# Antibody substitutions against a bacterial CPCC domain protein

A tryptophan on a helix near the C-terminus marks the site studied here on a bacterial cysteine-rich CPCC domain-containing protein. The site also takes in a cysteine-bearing loop and its flanking strands. The binder is an antibody Fv, with heavy (HC) and light (LC) chains each numbered sequentially.

Target sequence: MMQEKESRLPCPCCESLTIGVRDDYEICPVCGWEDDPVQSDDPTFAGGANQSSLNEARKHWQTTRTKVH

Starting design: VH: QVQLQESGPGLVKPSETLSLTCSVSGGSIRGQFWTWIRQPPGKGLEWVGYINALLNTRYNPSLKSRITISVAPSKNHFSLELTSMTAADTAVYYCARGNRDLLSALDYWGQGTLVTVSS VL: DIVMTQSPVSLPVTPGEPASISCNSSQSHLQSNRNNYLDWYLQKPGQSPKLMIYLVSNRAFGVPDRFSGSGSGTDFTLKISRVEAEDVGVYYCMQRIRSLQTFGPGTRVDIK

Folding the sequences together gives this model.
Amino acid sequence: MMQEKESRLPCPCCESLTIGVRDDYEICPVCGWEDDPVQSDDPTFAGGANQSSLNEARKHWQTTRTKVH
Amino acid sequence: QVQLQESGPGLVKPSETLSLTCSVSGGSIRGQFWTWIRQPPGKGLEWVGYINALLNTRYNPSLKSRITISVAPSKNHFSLELTSMTAADTAVYYCARGNRDLLSALDYWGQGTLVTVSS
Amino acid sequence: DIVMTQSPVSLPVTPGEPASISCNSSQSHLQSNRNNYLDWYLQKPGQSPKLMIYLVSNRAFGVPDRFSGSGSGTDFTLKISRVEAEDVGVYYCMQRIRSLQTFGPGTRVDIK
């Protein structure tokens, strides 16, 4: 079990509370998004720390959810 | 239960490209991390690389120019290509799942496949 | 690059006694989210590695409660409170900070 912390922030892509400091290139262990400030400021920008843009990553993440039922 | 199985040639000639496939059953390939690890005979484990839930790749820097990892979602497989093989690349190759619910710890491993590089 | 070390290299054990394995990272990678991305794997003879402990101290499914992990920053420990014959094999720590994954060199646990 992971120790939860007061300061944890949502991943820009999957919204899991895995980020400790915003915009510091932390990598979400749930989806793999690297928190690149340029890509967060411009969600259409591809080719930063992540190959895809934030918009593309969010869209892809939604398609990777297993069937809820 | 998720199961992984490596397949590919057991013998590769020097300078040629290794191509391995990991088949995944009992779960979808989508939404997880998929990892390759190797172990030279009698030696320790070495991470080769992974492809994450967003299809971004990360590779071991000592190998990275030679590695390609990819996913074939329609076949529920992921693959490793390693170019310019040498005797130093002789190893058992494992595929493994990085379980997103365990924050990408490697919870299921294949049985491993020995790849020998011989002249 | 991060270098992982483990001690001891070889650990002969007597069944029923405690055992302790150390893992050290060349860099402190305590993340700002307070997670230490360090896992432990056991490779029994002739088998694939098996996840034992993830994120320092969480036991994986099916792992007996005699296994525990601790540590932070650069120094981590795996303890077995009462070693059993089935616990023999090579134990690897693995760090996965900032997407890179590095295994330690392994600690061989054998029955005396």

Structures and binding changes alike are computed rather than measured, reflecting how a model judges each variant's interface. Each variant is compared with the parent, the best design at that point.

## HC N56S

HC Asn56, in CDR-H2, only grazes target Asn50, Gln51 and Ser52. With serine in its place, predicted affinity is essentially unchanged, and the parent stays. Serine makes no lasting contact, and a few contacts from HC Arg30 and CDR-L1 lapse. The asparagine appears to contribute little here.

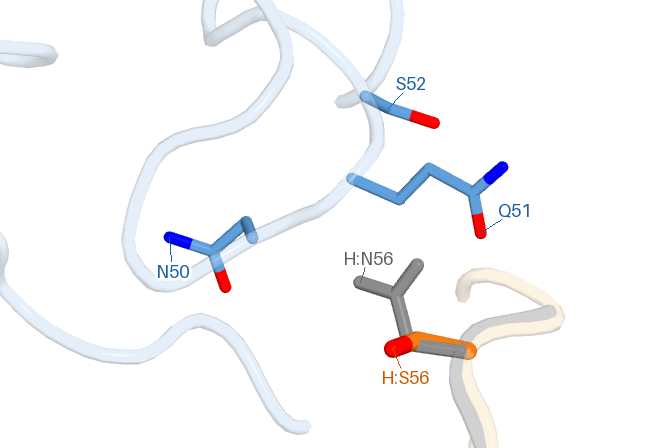
HC N56S beside target Asn50, Gln51 and Ser52, with the old side chain gray, the new one orange and the target residues blue. The close-ups each come from a single predicted structure, whose polar contacts are dashed; the text follows the consensus of the predictions, so the two can differ.

## HC T57K

Lysine replaces HC Thr57, which brushes target Gln51. The variant comes out level in the prediction and is not kept. The lysine finds no steady partner, suggesting that this position is peripheral.

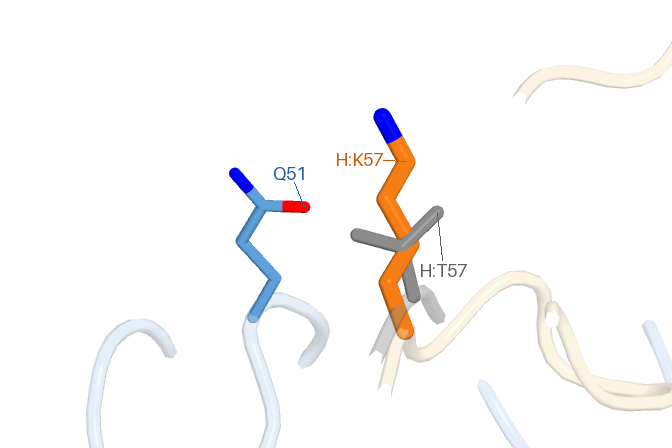
HC T57K with target Gln51.

## HC L103I

HC Leu103, in CDR-H3, rests against target Pro29. Its isomer isoleucine is predicted to bind about equally well, so leucine remains. Isoleucine reaches target Val30 as well as Pro29, while HC Leu54 loses contact with target Trp61. Either aliphatic shape seems acceptable on this nonpolar patch.

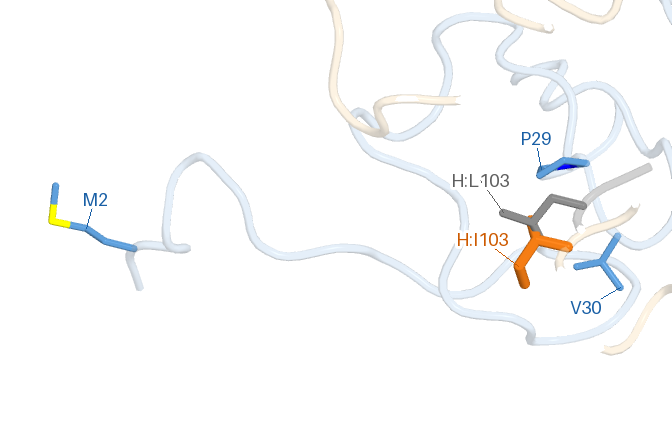
HC L103I with target Pro29 and Val30.

## HC L103F and LC H29Y

Phenylalanine now replaces the HC leucine on target Pro29, and tyrosine replaces LC His29, which has no persistent target contact. Predicted affinity rises, and both substitutions pass into the new parent.

HC Phe103 spans target Thr18, Pro29 and Val30, whereas LC Tyr29 remains unengaged. HC Arg100 gains a hydrogen bond to the backbone of target Thr64, and LC Ser32 releases target Val21 and Glu26. The broader reach of the phenyl ring is a plausible explanation, but this variant cannot separate the two substitutions.

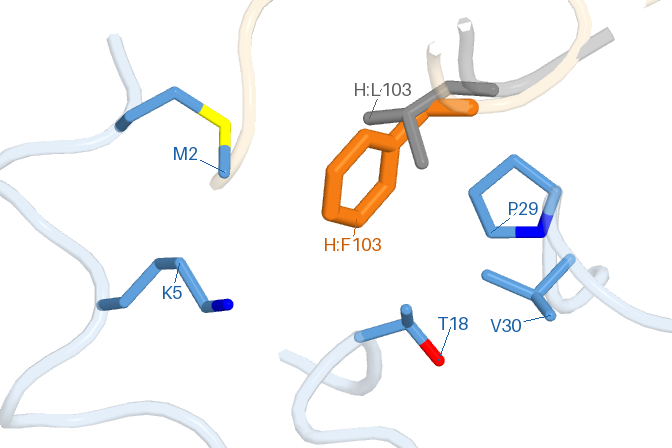
HC L103F with target Thr18, Pro29 and Val30.

## HC R100N

HC Arg100, in CDR-H3, lies against target Val30 and Trp61 and hydrogen-bonds to the backbone and side chain of Thr64. Substituting asparagine is predicted to destabilize the complex, and arginine is retained. Asparagine keeps only the Val30 contact, and LC Arg98 loses its hydrogen bonds to the backbone of target Asp24 and Tyr25. The shorter side chain probably cannot bridge the target's loop and helix.

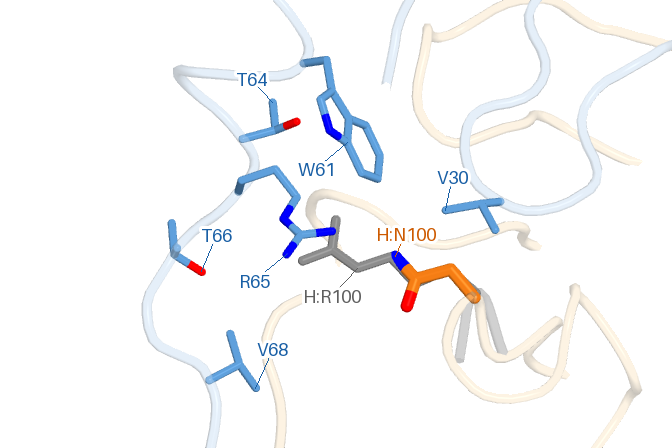
HC R100N with target Val30, Trp61 and Thr64.

## HC R58K

HC Arg58 forms a salt bridge with target Glu34. Exchanging it for lysine leaves predicted affinity about where it was, and the parent stands. Lysine preserves the salt bridge, so either positively charged group appears adequate.

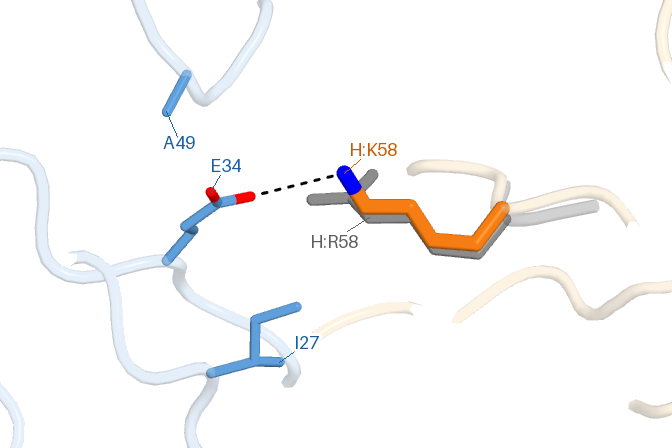
HC R58K with target Ile27, Glu34 and Ala49.

## HC L54D and LC L55Q

Aspartate replaces HC Leu54, which nestles among target Cys13, Cys31, Trp33, Ala57 and Trp61 and shares a backbone hydrogen bond with Cys31. Glutamine replaces LC Leu55, which has no regular contact with the target. The variant is predicted to bind far worse and is discarded.

No reliable binding arrangement emerges. Burying a carboxylate in a hydrophobic pocket is costly and is the likelier cause, although an effect of the LC substitution cannot be excluded.

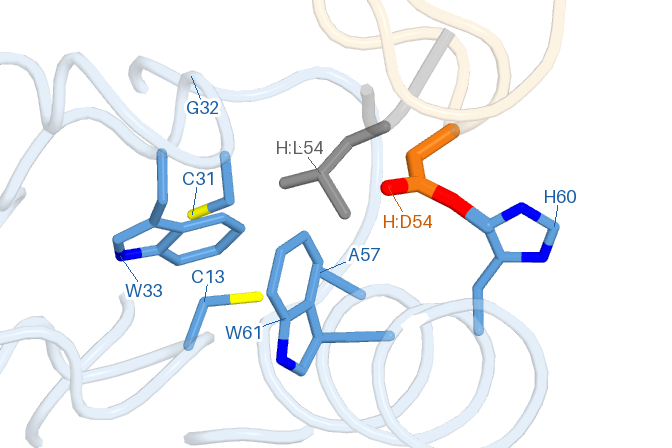
HC L54D with target Cys13, Cys31, Trp33, Ala57 and Trp61.

## HC L54F and LC S99L

The same pocket-filling HC leucine becomes phenylalanine, while LC Ser99, in marginal contact with target Ile27, becomes leucine. This pair comes out far behind in the prediction, leaving the parent in place. Again the antibody cannot be placed with confidence. The pocket may be too tight for an aromatic ring, but the added bulk in CDR-L3 could also be responsible.

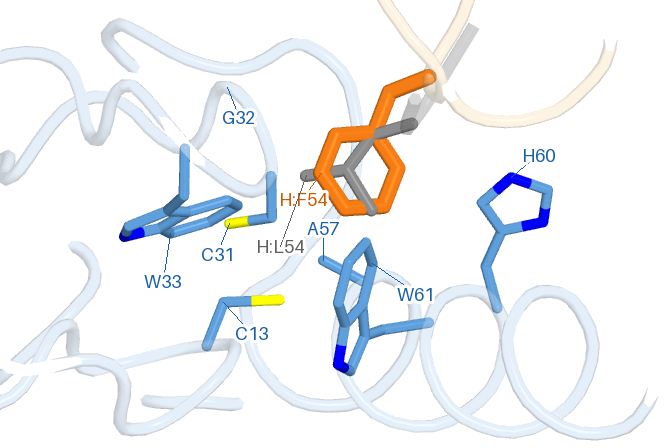
HC L54F with target Cys13, Cys31, Trp33, Ala57 and Trp61.

## HC A53F

HC Ala53 sits against target Cys31 and Trp61, and its backbone hydrogen-bonds to target His60. With phenylalanine here, predicted affinity falls sharply, and the substitution is dropped. The ring touches target Cys31, His60, Trp61 and Thr64, but the backbone hydrogen bond disappears. HC Leu54 also loses target Cys13, and HC Leu55 loses target His60. The bulky ring probably unseats its CDR-H2 neighbours.

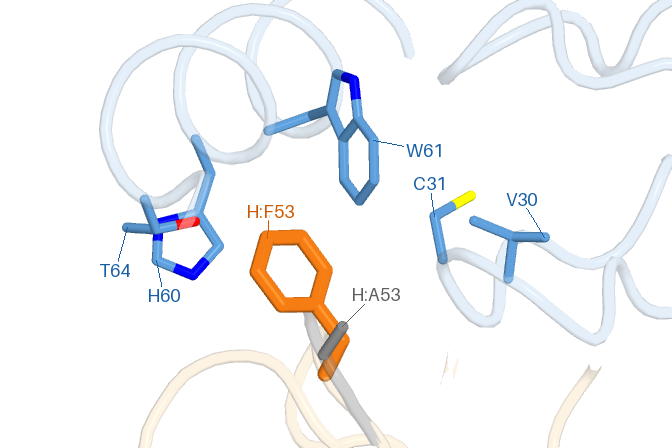
HC A53F with target Cys31, His60, Trp61 and Thr64.

## HC A53P

Proline replaces the same HC alanine beside target Cys31 and Trp61. The substitution is predicted to stabilize the complex and joins the parent. Proline keeps alanine's contacts, including the backbone hydrogen bond to target His60, so contacts alone do not explain the gain. Its compact ring may fit more snugly or hold the loop in its bound shape.

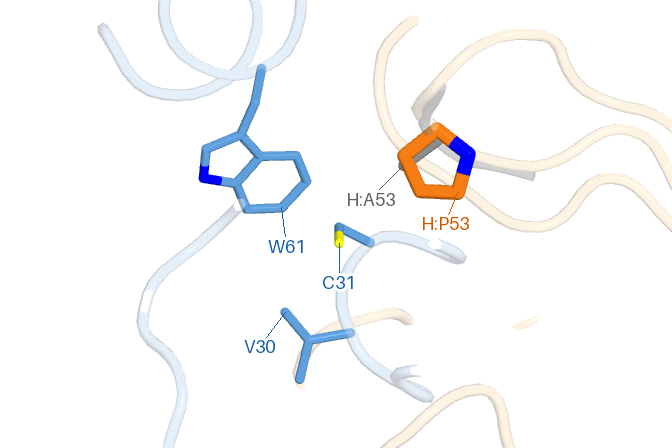
HC A53P with target Val30, Cys31 and Trp61.

## HC L54E

HC Leu54, still surrounded by target Cys13, Cys31, Trp33, Ala57 and Trp61, changes to glutamate with no accompanying substitution. Predicted affinity falls steeply, and leucine stays. The variant yields no dependable model of the complex. Here the loss belongs to this position alone, supporting the inference that the pocket disfavors an acidic side chain.

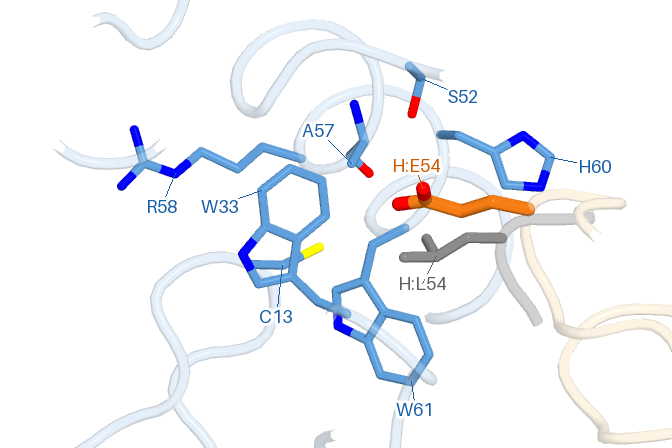
HC L54E, laid onto the parent's pose, with target Cys13, Trp33, Ala57 and Trp61.

## HC N52S

HC Asn52 contacts target Gly32 and hydrogen-bonds to its backbone. The serine variant comes out ahead in the prediction and becomes the parent.

Serine only skims target Cys31 and Gly32, but contacts appear elsewhere. HC Arg58 meets target Ile27, and LC Arg34 lies against target Glu26 while forming a salt bridge with target Asp24. The smaller side chain may let the antibody settle in a way that outweighs the lost hydrogen bond.

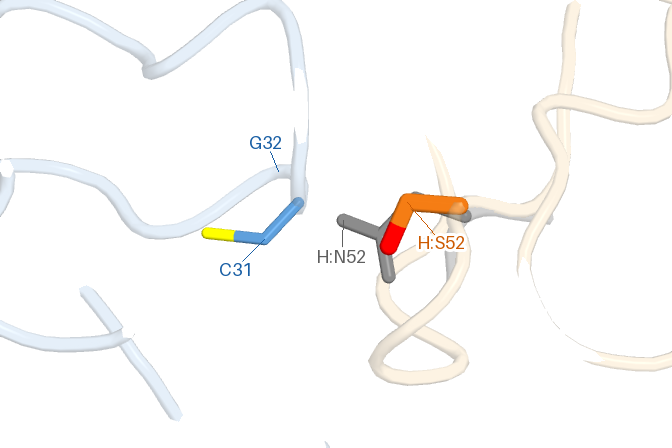
HC N52S with target Cys31 and Gly32.

## HC R100G

Glycine removes the HC Arg100 side chain that links target Val30, Trp61 and Thr64. The variant is predicted to bind worse and is set aside. Glycine makes only glancing contact with target Pro29 and Val30, and HC Leu54 loses target Trp61. As with asparagine, the likely deficit is reach toward the helix.

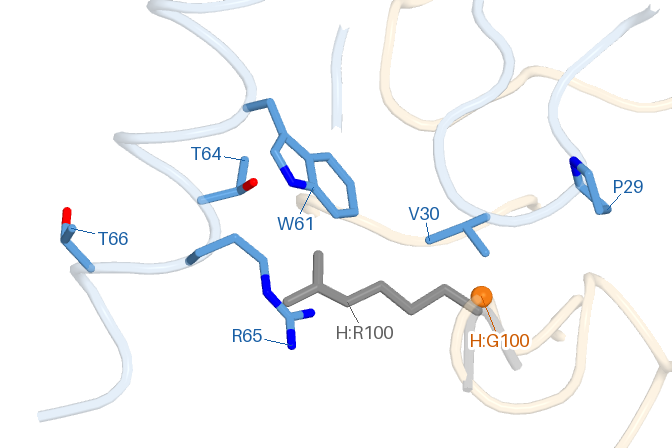
HC R100G with target Pro29, Val30, Trp61 and Thr64.

## LC N33Y

LC Asn33, in CDR-L1, touches target Val21 and hydrogen-bonds through its backbone to target Arg8. Tyrosine makes no appreciable difference to predicted affinity and is not adopted. It holds no stable contact, and the salt bridge from LC Arg34 to target Asp24 lapses. This edge of the interface seems tolerant, which also cautions against crediting that bridge alone for the gain with HC N52S.

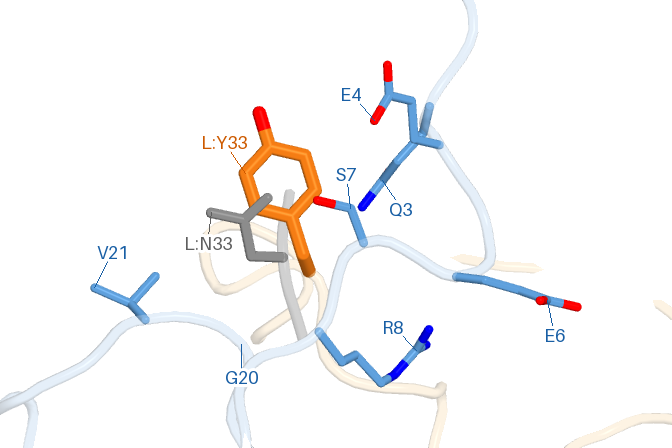
LC N33Y with target Glu6, Arg8, Gly20 and Val21.

## HC F103V

Valine replaces HC Phe103, which covers target Thr18, Pro29 and Val30. Predicted affinity falls, so phenylalanine is kept. Valine retains Pro29 and Val30 but misses Thr18, even as HC Ser104 gains a hydrogen bond to the backbone of target Pro29. Leucine and isoleucine also fall short of Thr18, suggesting that the aromatic ring's wider coverage matters.

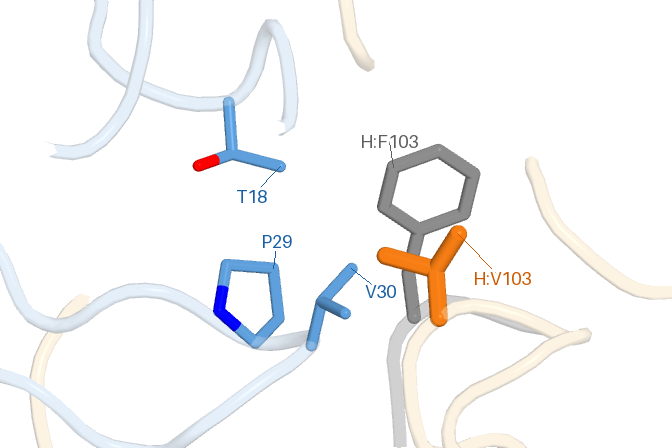
HC F103V with target Thr18, Pro29 and Val30.

## HC N52S, A53P and L103F with LC H29Y

The best design overall carries these four substitutions. It is predicted to bind far better than the starting design, and its interface is modelled with confidence.

Final design: VH: QVQLQESGPGLVKPSETLSLTCSVSGGSIRGQFWTWIRQPPGKGLEWVGYISPLLNTRYNPSLKSRITISVAPSKNHFSLELTSMTAADTAVYYCARGNRDLFSALDYWGQGTLVTVSS VL: DIVMTQSPVSLPVTPGEPASISCNSSQSYLQSNRNNYLDWYLQKPGQSPKLMIYLVSNRAFGVPDRFSGSGSGTDFTLKISRVEAEDVGVYYCMQRIRSLQTFGPGTRVDIK

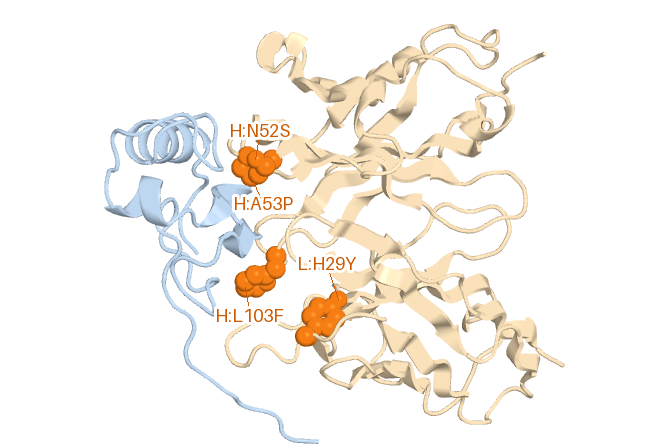
The final complex, with the target pale blue, the binder pale orange and side chains that differ from the start shown as orange spheres.

The predictions favor a binder whose heavy chain grips the target's Pro29 to Cys31 loop and the helix bearing Trp61. In CDR-H2, they favor HC Leu54 in the hydrophobic pocket, preceded by a small Ser52 and a compact, rigid Pro53. In CDR-H3, they favor the long HC Arg100, which reaches target Trp61 and Thr64, and the aromatic HC Phe103 across target Thr18, Pro29 and Val30. Arginine or lysine at HC 58 can pair with target Glu34, while HC 56, HC 57 and LC 33 tolerate the substitutions tried.

The predictions argue against acidic residues at HC 54, a bulky aromatic at HC 53, and short side chains at HC 100 or HC 103. An aromatic at HC 54 is also suspect, although it is tested only alongside another substitution.